Recognition of a HicB family protein by an antibody Fv

A surface that mixes hydrocarbon with charge makes conflicting demands on a binder. Nonpolar side chains favor burial, while carboxylates and backbone amides give up their water readily only when offered another partner. The site considered here, on a HicB family protein from Mycobacteriaceae, posed this problem along a helix and its neighboring loops.

The target sequence was: MSADYRYEAQWSDEDGEFVGLTTEFPSLSFLAPTPDEALAGTKSLVADVLRDMARTGEAPPVPTAGG

The starting antibody Fv, made up of VH and VL, was: VH: QVQLVQSGAEVKKPGSSVKVSCKASGYTFIVWQISWVRQAPGQGLEWIGGIEPLKDTTNYNAKFQGRVTITVDKSTTTAYMELSSLRSEDTAVYFCAREAHPPYPGLLVVWGQGTTVTVSS VL: DIQMTQSPSSLSASVGDRVTITCKASQSISSELAWYQQKPGKAPKFLIYAASILLSGVPDRFSGSGSGTDFTLTISSLQPEDFATYFCQQYDSLPLTFGQGTKLEIK

The two are predicted to dock like this:
């Protein structure tokens, strides 16, 4: 489930760090000094949201054109 | 169990302020938005505004802009709504609610029990 | 702001009746409409999203339909516990706006 979502790390000139992002959860982001840390942090936030959704019966977003 | 527990009823005089708390539990507080909605006696529902705790970003209904402040305390997983310059027409039950995540932002899935605010002379 | 107009404002019906409540938006909201049930002295309870999708645990006698500007909530066989006020809500754009409510009274 969370592995099917698209994750990206981008350099943020404004923040001076990499920002982890995911298309399916546009309100989530995670700043970190390296791309790998930004990706890992973003995946951790998504995992938290998915766990919370299961508790309320909320349907998670459908993964976009993943691979 | 996901819960939002609000502070108790308030009786206020015109011109004063009120601050209502909303203690969240049972979910990851910082990654979900909270909205505030009010309901005057015998009336419908009116959205006041909301907050994204992760980035501390607020959006307010223009009707309340300048009189309302919504904040969070991440350490206590509590949201606050403060309304100033109270008038009798601000008498209402005030609710906090946790929103859904995309693709359904703005859905109010989990609600607090409500806080009655009475503004009278 | 998107105005949401519900009809009727109130209605009385008997157990077993089919009831229909309508909600009209002042501009297209595609299918970004929710329905809530509120009993006296309680917070609203979320029932339906995306105009027609029932939240898990909501009885299947409830259904929603519509898109664009015209939406309908239907209760196919009214039960005593369905006595409540029903609200529609659009979530297409901010500010979030609600219909004025429909009070359903059981005869």
């Amino acid at each position: 489930m969370s592995a099917d979502y698209r994750y990206e790390a981008q350099w943020s000139d404004e923040d001076g760090e990499f920002v982890g992002l995911t298309t399916e959860f546009p309100s989530l982001s995670f700043l970190a000094p390296t791309p790998d840390e930004a990706l890992a942090g973003t995946k951790s936030l998504v995992a938290d949201v998915l766990r919370d959704m299961a508790r309320t019966g909320e349907a998670p977003p459908v993964p976009t054109a993943g691979g | 169990q996901v819960q939002l527990v609000q502070s108790g009823a308030e009786v206020k005089k015109p011109g004063s302020s009120v601050k209502v708390s909303c203690k969240a539990s049972g979910y990851t507080f910082i990654v979900w938005q909270i909205s505030w909605v009010r309901q005057a006696p015998g009336q419908g529902l009116e959205w006041i505004g909301g907050i994204e705790p992760l980035k501390d970003t607020t959006n307010y209904n223009a009707k309340f802009q300048g009189r309302v402040t919504i904040t969070v305390d991440k350490s206590t997983t509590t949201a606050y709504m403060e309304l100033s310059s109270l008038r009798s027409e601000d008498t209402a039950v005030y609710f906090c609610a946790r929103e859904a995540h995309p693709p359904y932002p703005g859905l109010l899935v989990v609600w607090g029990q409500g806080t009655t605010v009475t503004v009278s002379s | 702001d998107i105005q949401m107009t519900q009809s009727p404002s109130s209605l009385s019906a008997s157990v077993g009746d089919r009831v229909t409540i309508t909600c009209k938006a002042s501009q297209s909201i595609s299918s970004e409409l929710a329905w809530y049930q509120q009993k006296p002295g309680k917070a609203p309870k979320f029932l339906i999203y995306a105009a027609s999708i029932l939240l898990s645990g909501v009885p299947d006698r409830f259904s929603g339909s519509g898109s664009g500007t015209d939406f309908t909530l239907t209760i196919s066989s009214l039960q005593p516990e369905d006595f409540a006020t029903y609200f529609c809500q659009q979530y297409d754009s901010l500010p979030l706006t609600f219909g004025q409510g429909t009070k359903l009274e059981i005869k």

Every structure and outcome below reflects a prediction model's view of the interface, and none was measured in a laboratory. Numbering is sequential along each chain, with no antibody scheme applied. Binder residues are marked VH or VL, and unmarked residues belong to the target. Each round began from the running best, initially the starting design.

In round 1, the binder bearing W to Y at position 32 of VH was predicted to fall far below the running best. The tryptophan, in CDR-H1, had lain against target V49, D52, M53 and E58 and hydrogen-bonded to D52. The variant could not be placed reliably on the target. Possibly the smaller ring covered too little of the helix in this setting, and the replacement was dropped.

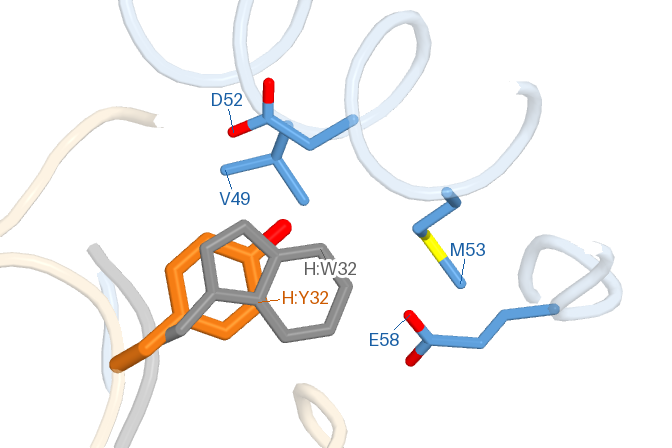
W to Y at VH position 32 is shown with the old side chain in gray, the new in orange, and target V49, D52, M53 and E58 in blue. Here and below, any dashes link polar atoms that lie close in one sampled model; the text goes by what most predictions agree on, which may be fewer bonds.

In round 2, when P to A at position 103 of VH was applied, predicted binding went down sharply. This CDR-H3 proline had rested on target P61, and no dependable complex emerged without it. Its ring may have supplied both a contact and a restraint on the loop, and it stayed.

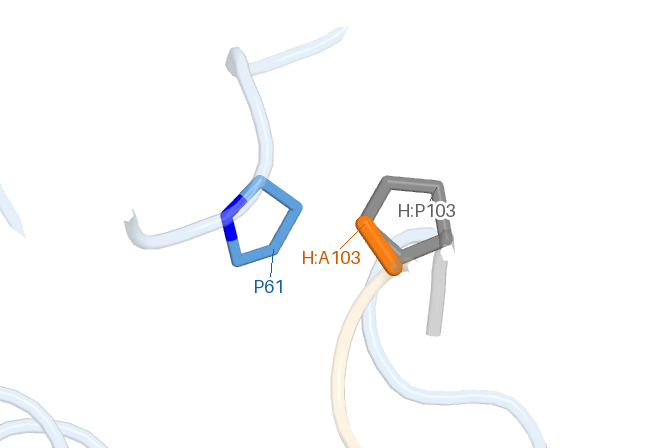
P to A at VH position 103 is overlaid on the earlier pose beside target P61.

Round 3 combined W to Y at position 32 with H to L at position 101, both in VH, and the pair was computed to be highly favorable for binding. VH Y32 kept the hydrogen bond and packing with target D52 but gave up the tryptophan's other contacts. In CDR-H3, VH H101 had touched F25, L28, V49 and M53, whereas leucine settled on F25 and V49. Elsewhere VH V2 reached R55 and VL S56 formed a backbone hydrogen bond with G57, while VH T28, V31 and L54 lost their packing on target D48, V49 and L28, respectively.

Only the leucine distinguished this variant from that of round 1, so it made the difference when tyrosine was present. A nonpolar patch plausibly suited leucine better than a polar imidazole, which is costly to remove from water. Both replacements entered the running best.

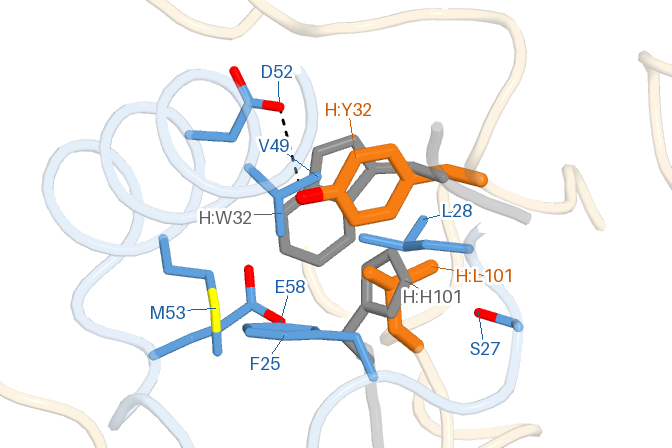
H to L at VH position 101 and W to Y at VH position 32 are shown among target F25, S27, L28, V49, D52, M53 and E58.

In round 4, the binder bearing Y to H at position 27, Y to K at position 32 and A to K at position 100, all in VH, was predicted to underperform the running best by a wide margin. Both CDR-H1 tyrosines had engaged target D52, while VH A100 in CDR-H3 had grazed E58. Lysines might seem natural partners for these acids, but no reliable pose was found. Lost aromatic packing may have outweighed any attraction, and none of the replacements was kept.

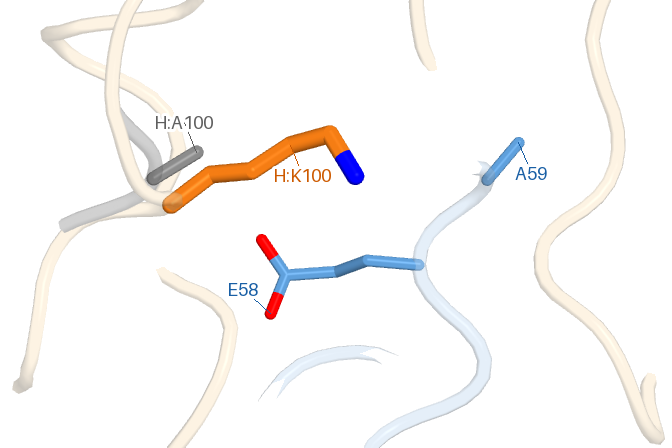
A to K at VH position 100 is overlaid on the earlier pose near target E58 and A59.

In round 5, with L to H at position 55 of VL, predicted binding went up. The CDR-L2 leucine had leaned on target G57 and E58. Histidine preserved those contacts and added a hydrogen bond to the backbone of T56, although the backbone bond between VL S56 and G57 disappeared. A polar ring apparently suited the exposed main chain at the end of the helix, and this variant became the running best.

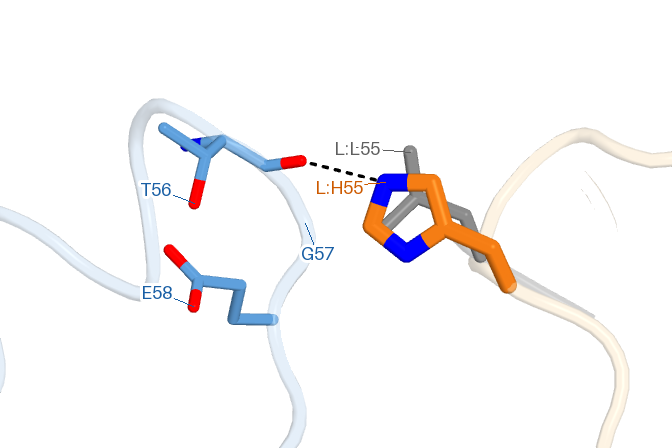
L to H at VL position 55 is shown with target T56, G57 and E58.

In round 6, S to Q at position 56 of VL was modelled as roughly neutral for binding. Either residue at this CDR-L2 position lay against target G57, and the longer amide found no new partner. Serine was retained.

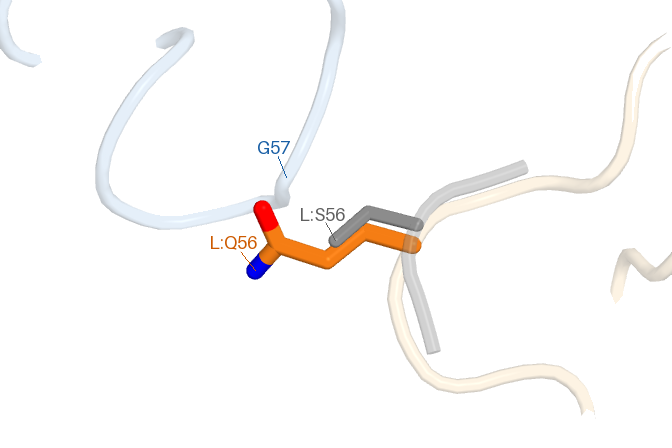
S to Q at VL position 56 is shown beside target G57.

In round 7, the binder bearing V to A at position 31, Q to T at position 33 and E to F at position 52, all in VH, was predicted to outperform the running best. In CDR-H1, VH V31 had pressed on target L28 and L45, whereas alanine only brushed these and V49. Position 33 made no lasting contact in either form. In CDR-H2, an unengaged glutamate gave way to a phenylalanine lying against S27. VH T28 regained D48 and VH L54 regained L28, while VL H55 lost its packing on E58.

The new ring, the removal of negative charge near an acidic target, or the room left by alanine could each have helped, but their effects were not separated. All three were carried forward.

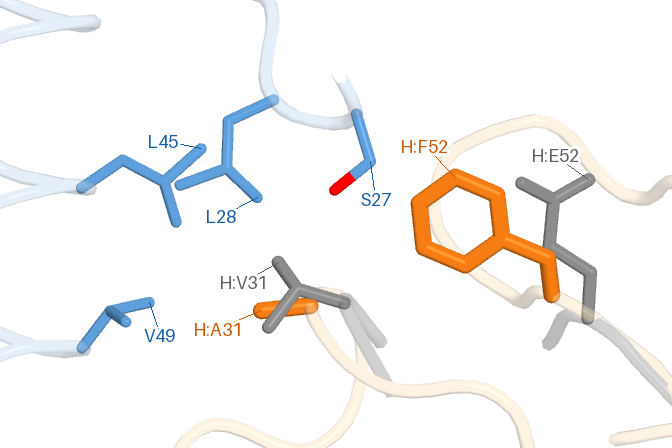
V to A at VH position 31 and E to F at VH position 52 are shown with target S27, L28, L45 and V49.

In round 8, when T to P at position 28 and F to Y at position 52 were applied to VH, predicted binding fell steeply. VH T28 in CDR-H1 had touched target D48 and hydrogen-bonded to D52 through both side chain and backbone, and VH F52 had covered S27. The variant gave no trustworthy pose and was set aside. Proline has neither a hydroxyl nor a backbone NH, which made it a likely cause, though the tyrosine could have contributed.

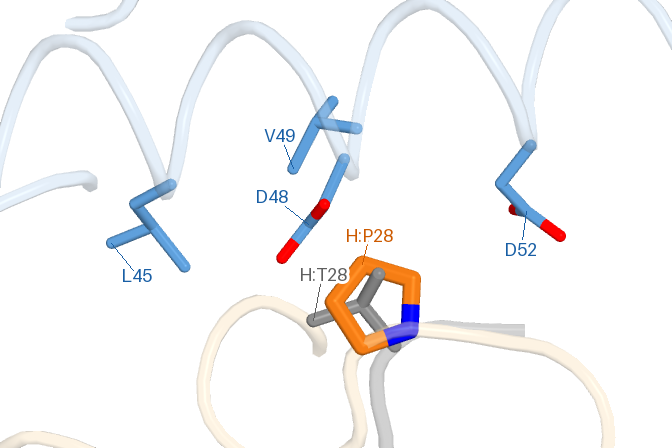
T to P at VH position 28 is shown with target L45, D48, V49 and D52.

In round 9, Y to V at position 32 of VH together with S to K at position 56 of VL was computed to be strongly unfavorable. The tyrosine had by then packed against target V49 and D52 while bonding to the latter, and valine held neither. Lysine only skimmed T56 and G57, where serine had sat against G57. The binder shifted, bringing VH I30 and VH L54 onto L45 and bonding VH K55 to the backbone of S27. Meanwhile VH V2, Y27 and L101 left target T56, D52 and F25, respectively. The movement suggested that the tyrosine had been an anchor, and neither replacement was kept.

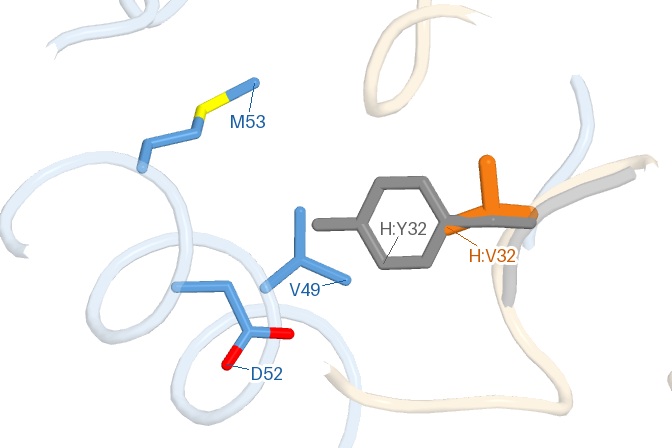
Y to V at VH position 32 is shown with target V49, D52 and M53.

In round 10, the binder bearing G to K at position 26 and A to E at position 100 of VH was predicted to do far worse than the running best. The backbone of VH G26 in CDR-H1 had bonded to target R55, and VH A100 had sat at the fringe of E58. The variant could not be positioned with confidence and was dropped. Each replacement would have brought like charges together, so repulsion was a reasonable inference.

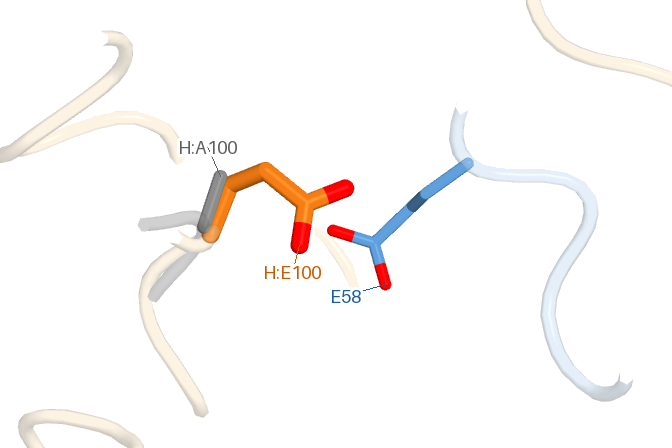
A to E at VH position 100 is overlaid on the earlier pose beside target E58.

In round 11, with P to G at position 102 of VH, expected binding dropped greatly. The CDR-H3 proline had rested against target S27, which glycine scarcely reached. VH L101 gained M53 and VH P103 gained S27, but VH F52 and VH L54 parted from S27 and L28. A more flexible loop may have unsettled the neighboring contacts, and the proline remained.

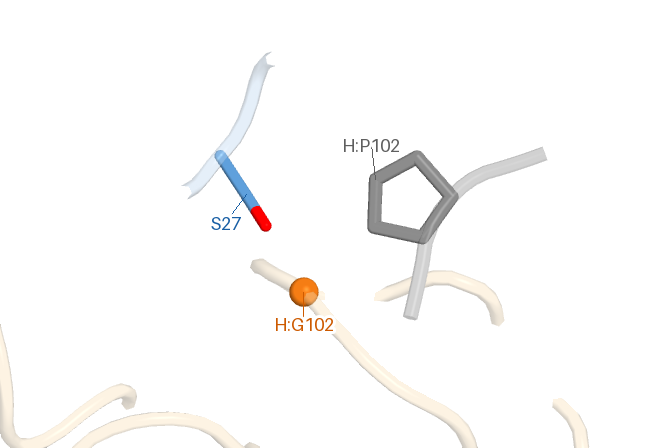
P to G at VH position 102 is shown near target S27, with the old binder overlaid on the new pose.

In round 12, T to A at position 28 with R to Y at position 98, both in VH, was predicted to be very unfavorable. The threonine had touched target D48 and bonded to D52, and the CDR-H3 arginine had formed a salt bridge with E58. No convincing complex resulted, and the pair was discarded. Taking partners from both D52 and E58 was probably costly, although the share of each replacement was unknown.

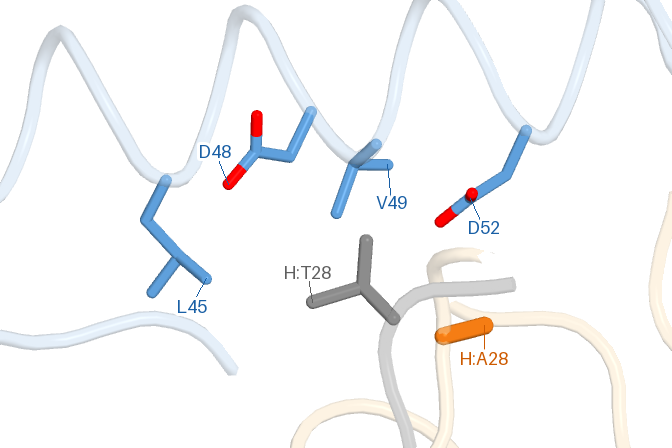
T to A at VH position 28 is overlaid on the earlier pose with target L45, D48, V49 and D52.

In round 13, the binder bearing V to L at position 109 of VH was predicted to underperform the running best. Both residues at this CDR-H3 position lay against target E58, so the contacts did not explain the loss. Valine, which branches closer to the backbone, may have fitted better, and it was kept.

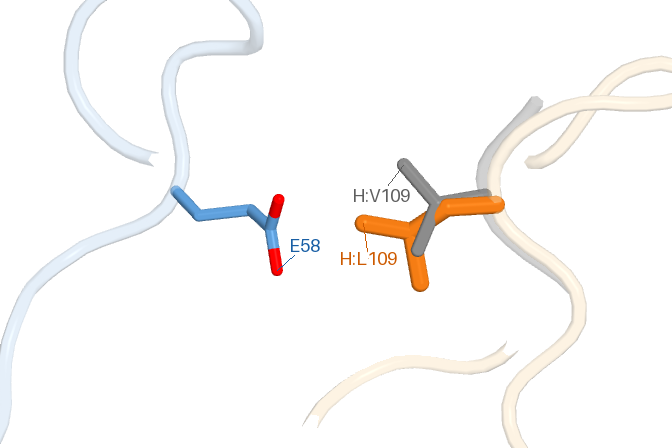
V to L at VH position 109 is shown beside target E58.

In round 14, when V to N at position 109 of VH was applied, computed binding went down markedly. Asparagine exchanged the valine's packing on target E58 for a hydrogen bond to it. That bond presumably did not repay the lost packing and the cost of dehydrating an amide. Valine again stayed.

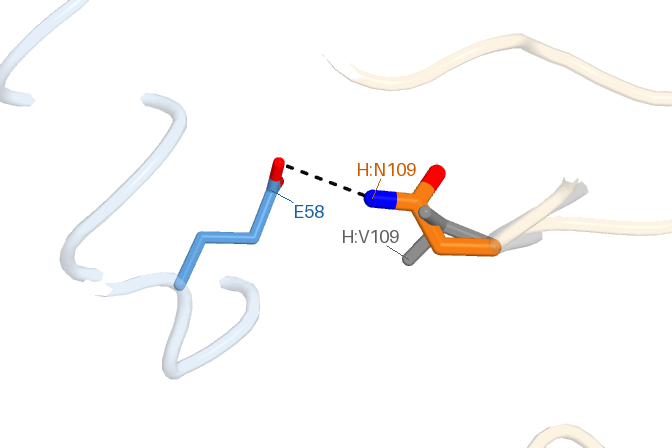
V to N at VH position 109 is shown beside target E58.

In round 15, G to A at position 26 of VH was predicted to be about neutral. The hydrogen bond to target R55 came from the backbone and survived the added methyl group. With no clear gain, glycine was retained.

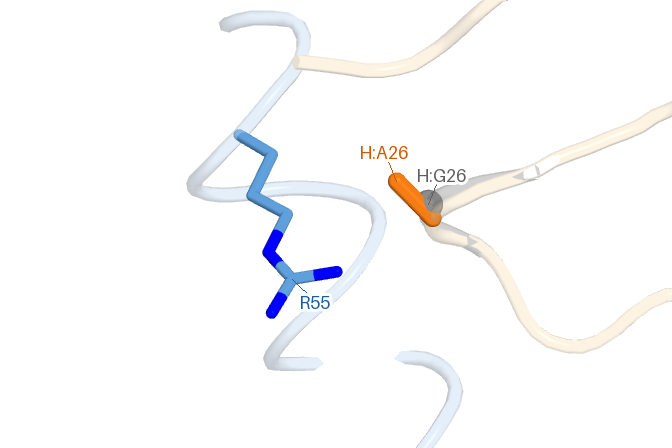
G to A at VH position 26 is shown beside target R55.

In round 16, the binder bearing V to I at position 109 of VH and H to F at position 55 of VL was predicted to perform much like the running best. Isoleucine, β-branched like valine, maintained the packing on target E58. Phenylalanine gave up the histidine's bond to the T56 backbone but lay against G57 and E58. Both may have been tolerated, or their effects may have cancelled, and the running best was unchanged.

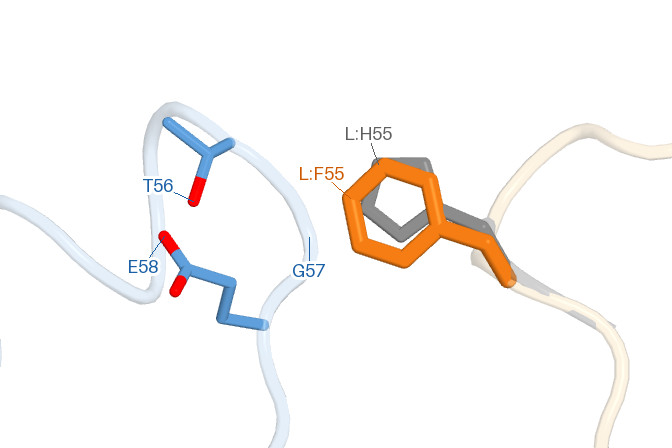
H to F at VL position 55 is shown with target T56, G57 and E58.

In round 17, with F to L at position 52 of VH and H to K at position 55 of VL, predicted binding declined sharply. Leucine hardly reached target S27, where the ring had packed, and lysine made only glancing contact with T56 in place of a hydrogen bond. VH L101 picked up M53. Flexible chains seemed poor substitutes for a flat ring at one or both positions, and neither was adopted.

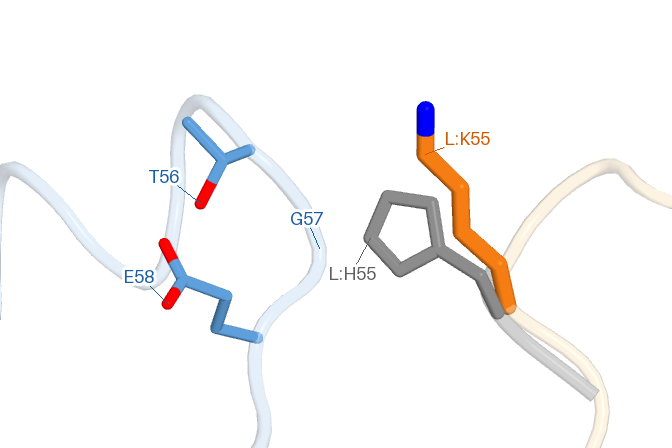
H to K at VL position 55 is shown with target T56, G57 and E58.

In round 18, the VH combination of F to Y at position 52, L to Y at position 54 and L to I at position 101 was computed to be highly unfavorable. VH Y52 traded packing on target S27 for a bond to its backbone. VH Y54, also in CDR-H2, gave up the leucine's contact with L28 to touch S29 and bond to the backbone of L31. VH I101 still met F25 and V49. The contacts alone did not account for so large a loss, though buried hydroxyls or the altered branching might have, and the variant was dropped.

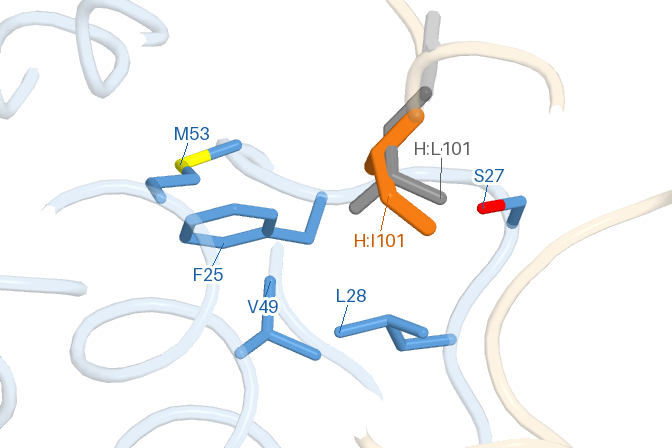
L to I at VH position 101 is shown with target F25, S27, L28, V49 and M53.

The best design overall was that of round 7, which had a confidently modelled interface and was predicted to bind far better than the start. It carried A31, Y32, T33, F52 and L101 in VH, and H55 in VL.

Its sequence was: VH: QVQLVQSGAEVKKPGSSVKVSCKASGYTFIAYTISWVRQAPGQGLEWIGGIFPLKDTTNYNAKFQGRVTITVDKSTTTAYMELSSLRSEDTAVYFCAREALPPYPGLLVVWGQGTTVTVSS VL: DIQMTQSPSSLSASVGDRVTITCKASQSISSELAWYQQKPGKAPKFLIYAASILHSGVPDRFSGSGSGTDFTLTISSLQPEDFATYFCQQYDSLPLTFGQGTKLEIK

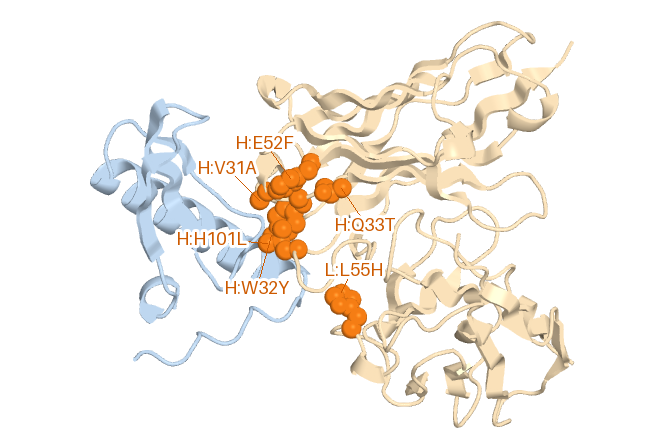
The whole final complex is shown with the target in pale blue, the binder in pale orange, and side chains that differ from the start as orange spheres.

The predictions favored a binder that gave the target's acids well-placed partners: a hydroxyl and a free backbone NH at VH position 28 and tyrosines at VH positions 27 and 32 around D52, with arginine at VH position 98 and a β-branched nonpolar residue at VH position 109 against E58. They favored leucine at VH position 101 over F25 and V49, in company with VH Y32, and prolines at VH positions 102 and 103. The preferred design also laid VH F52 and VH L54 against S27 and L28, and set a ring at VL position 55 by the end of the helix. Modest changes were tolerated at VH position 26 and VL position 56. Predicted binding suffered when either CDR-H3 proline was removed, and in variants that introduced lysines, brought like charges together, or traded nonpolar packing in VH for hydrogen bonds, although most of those changes were tested only in combination.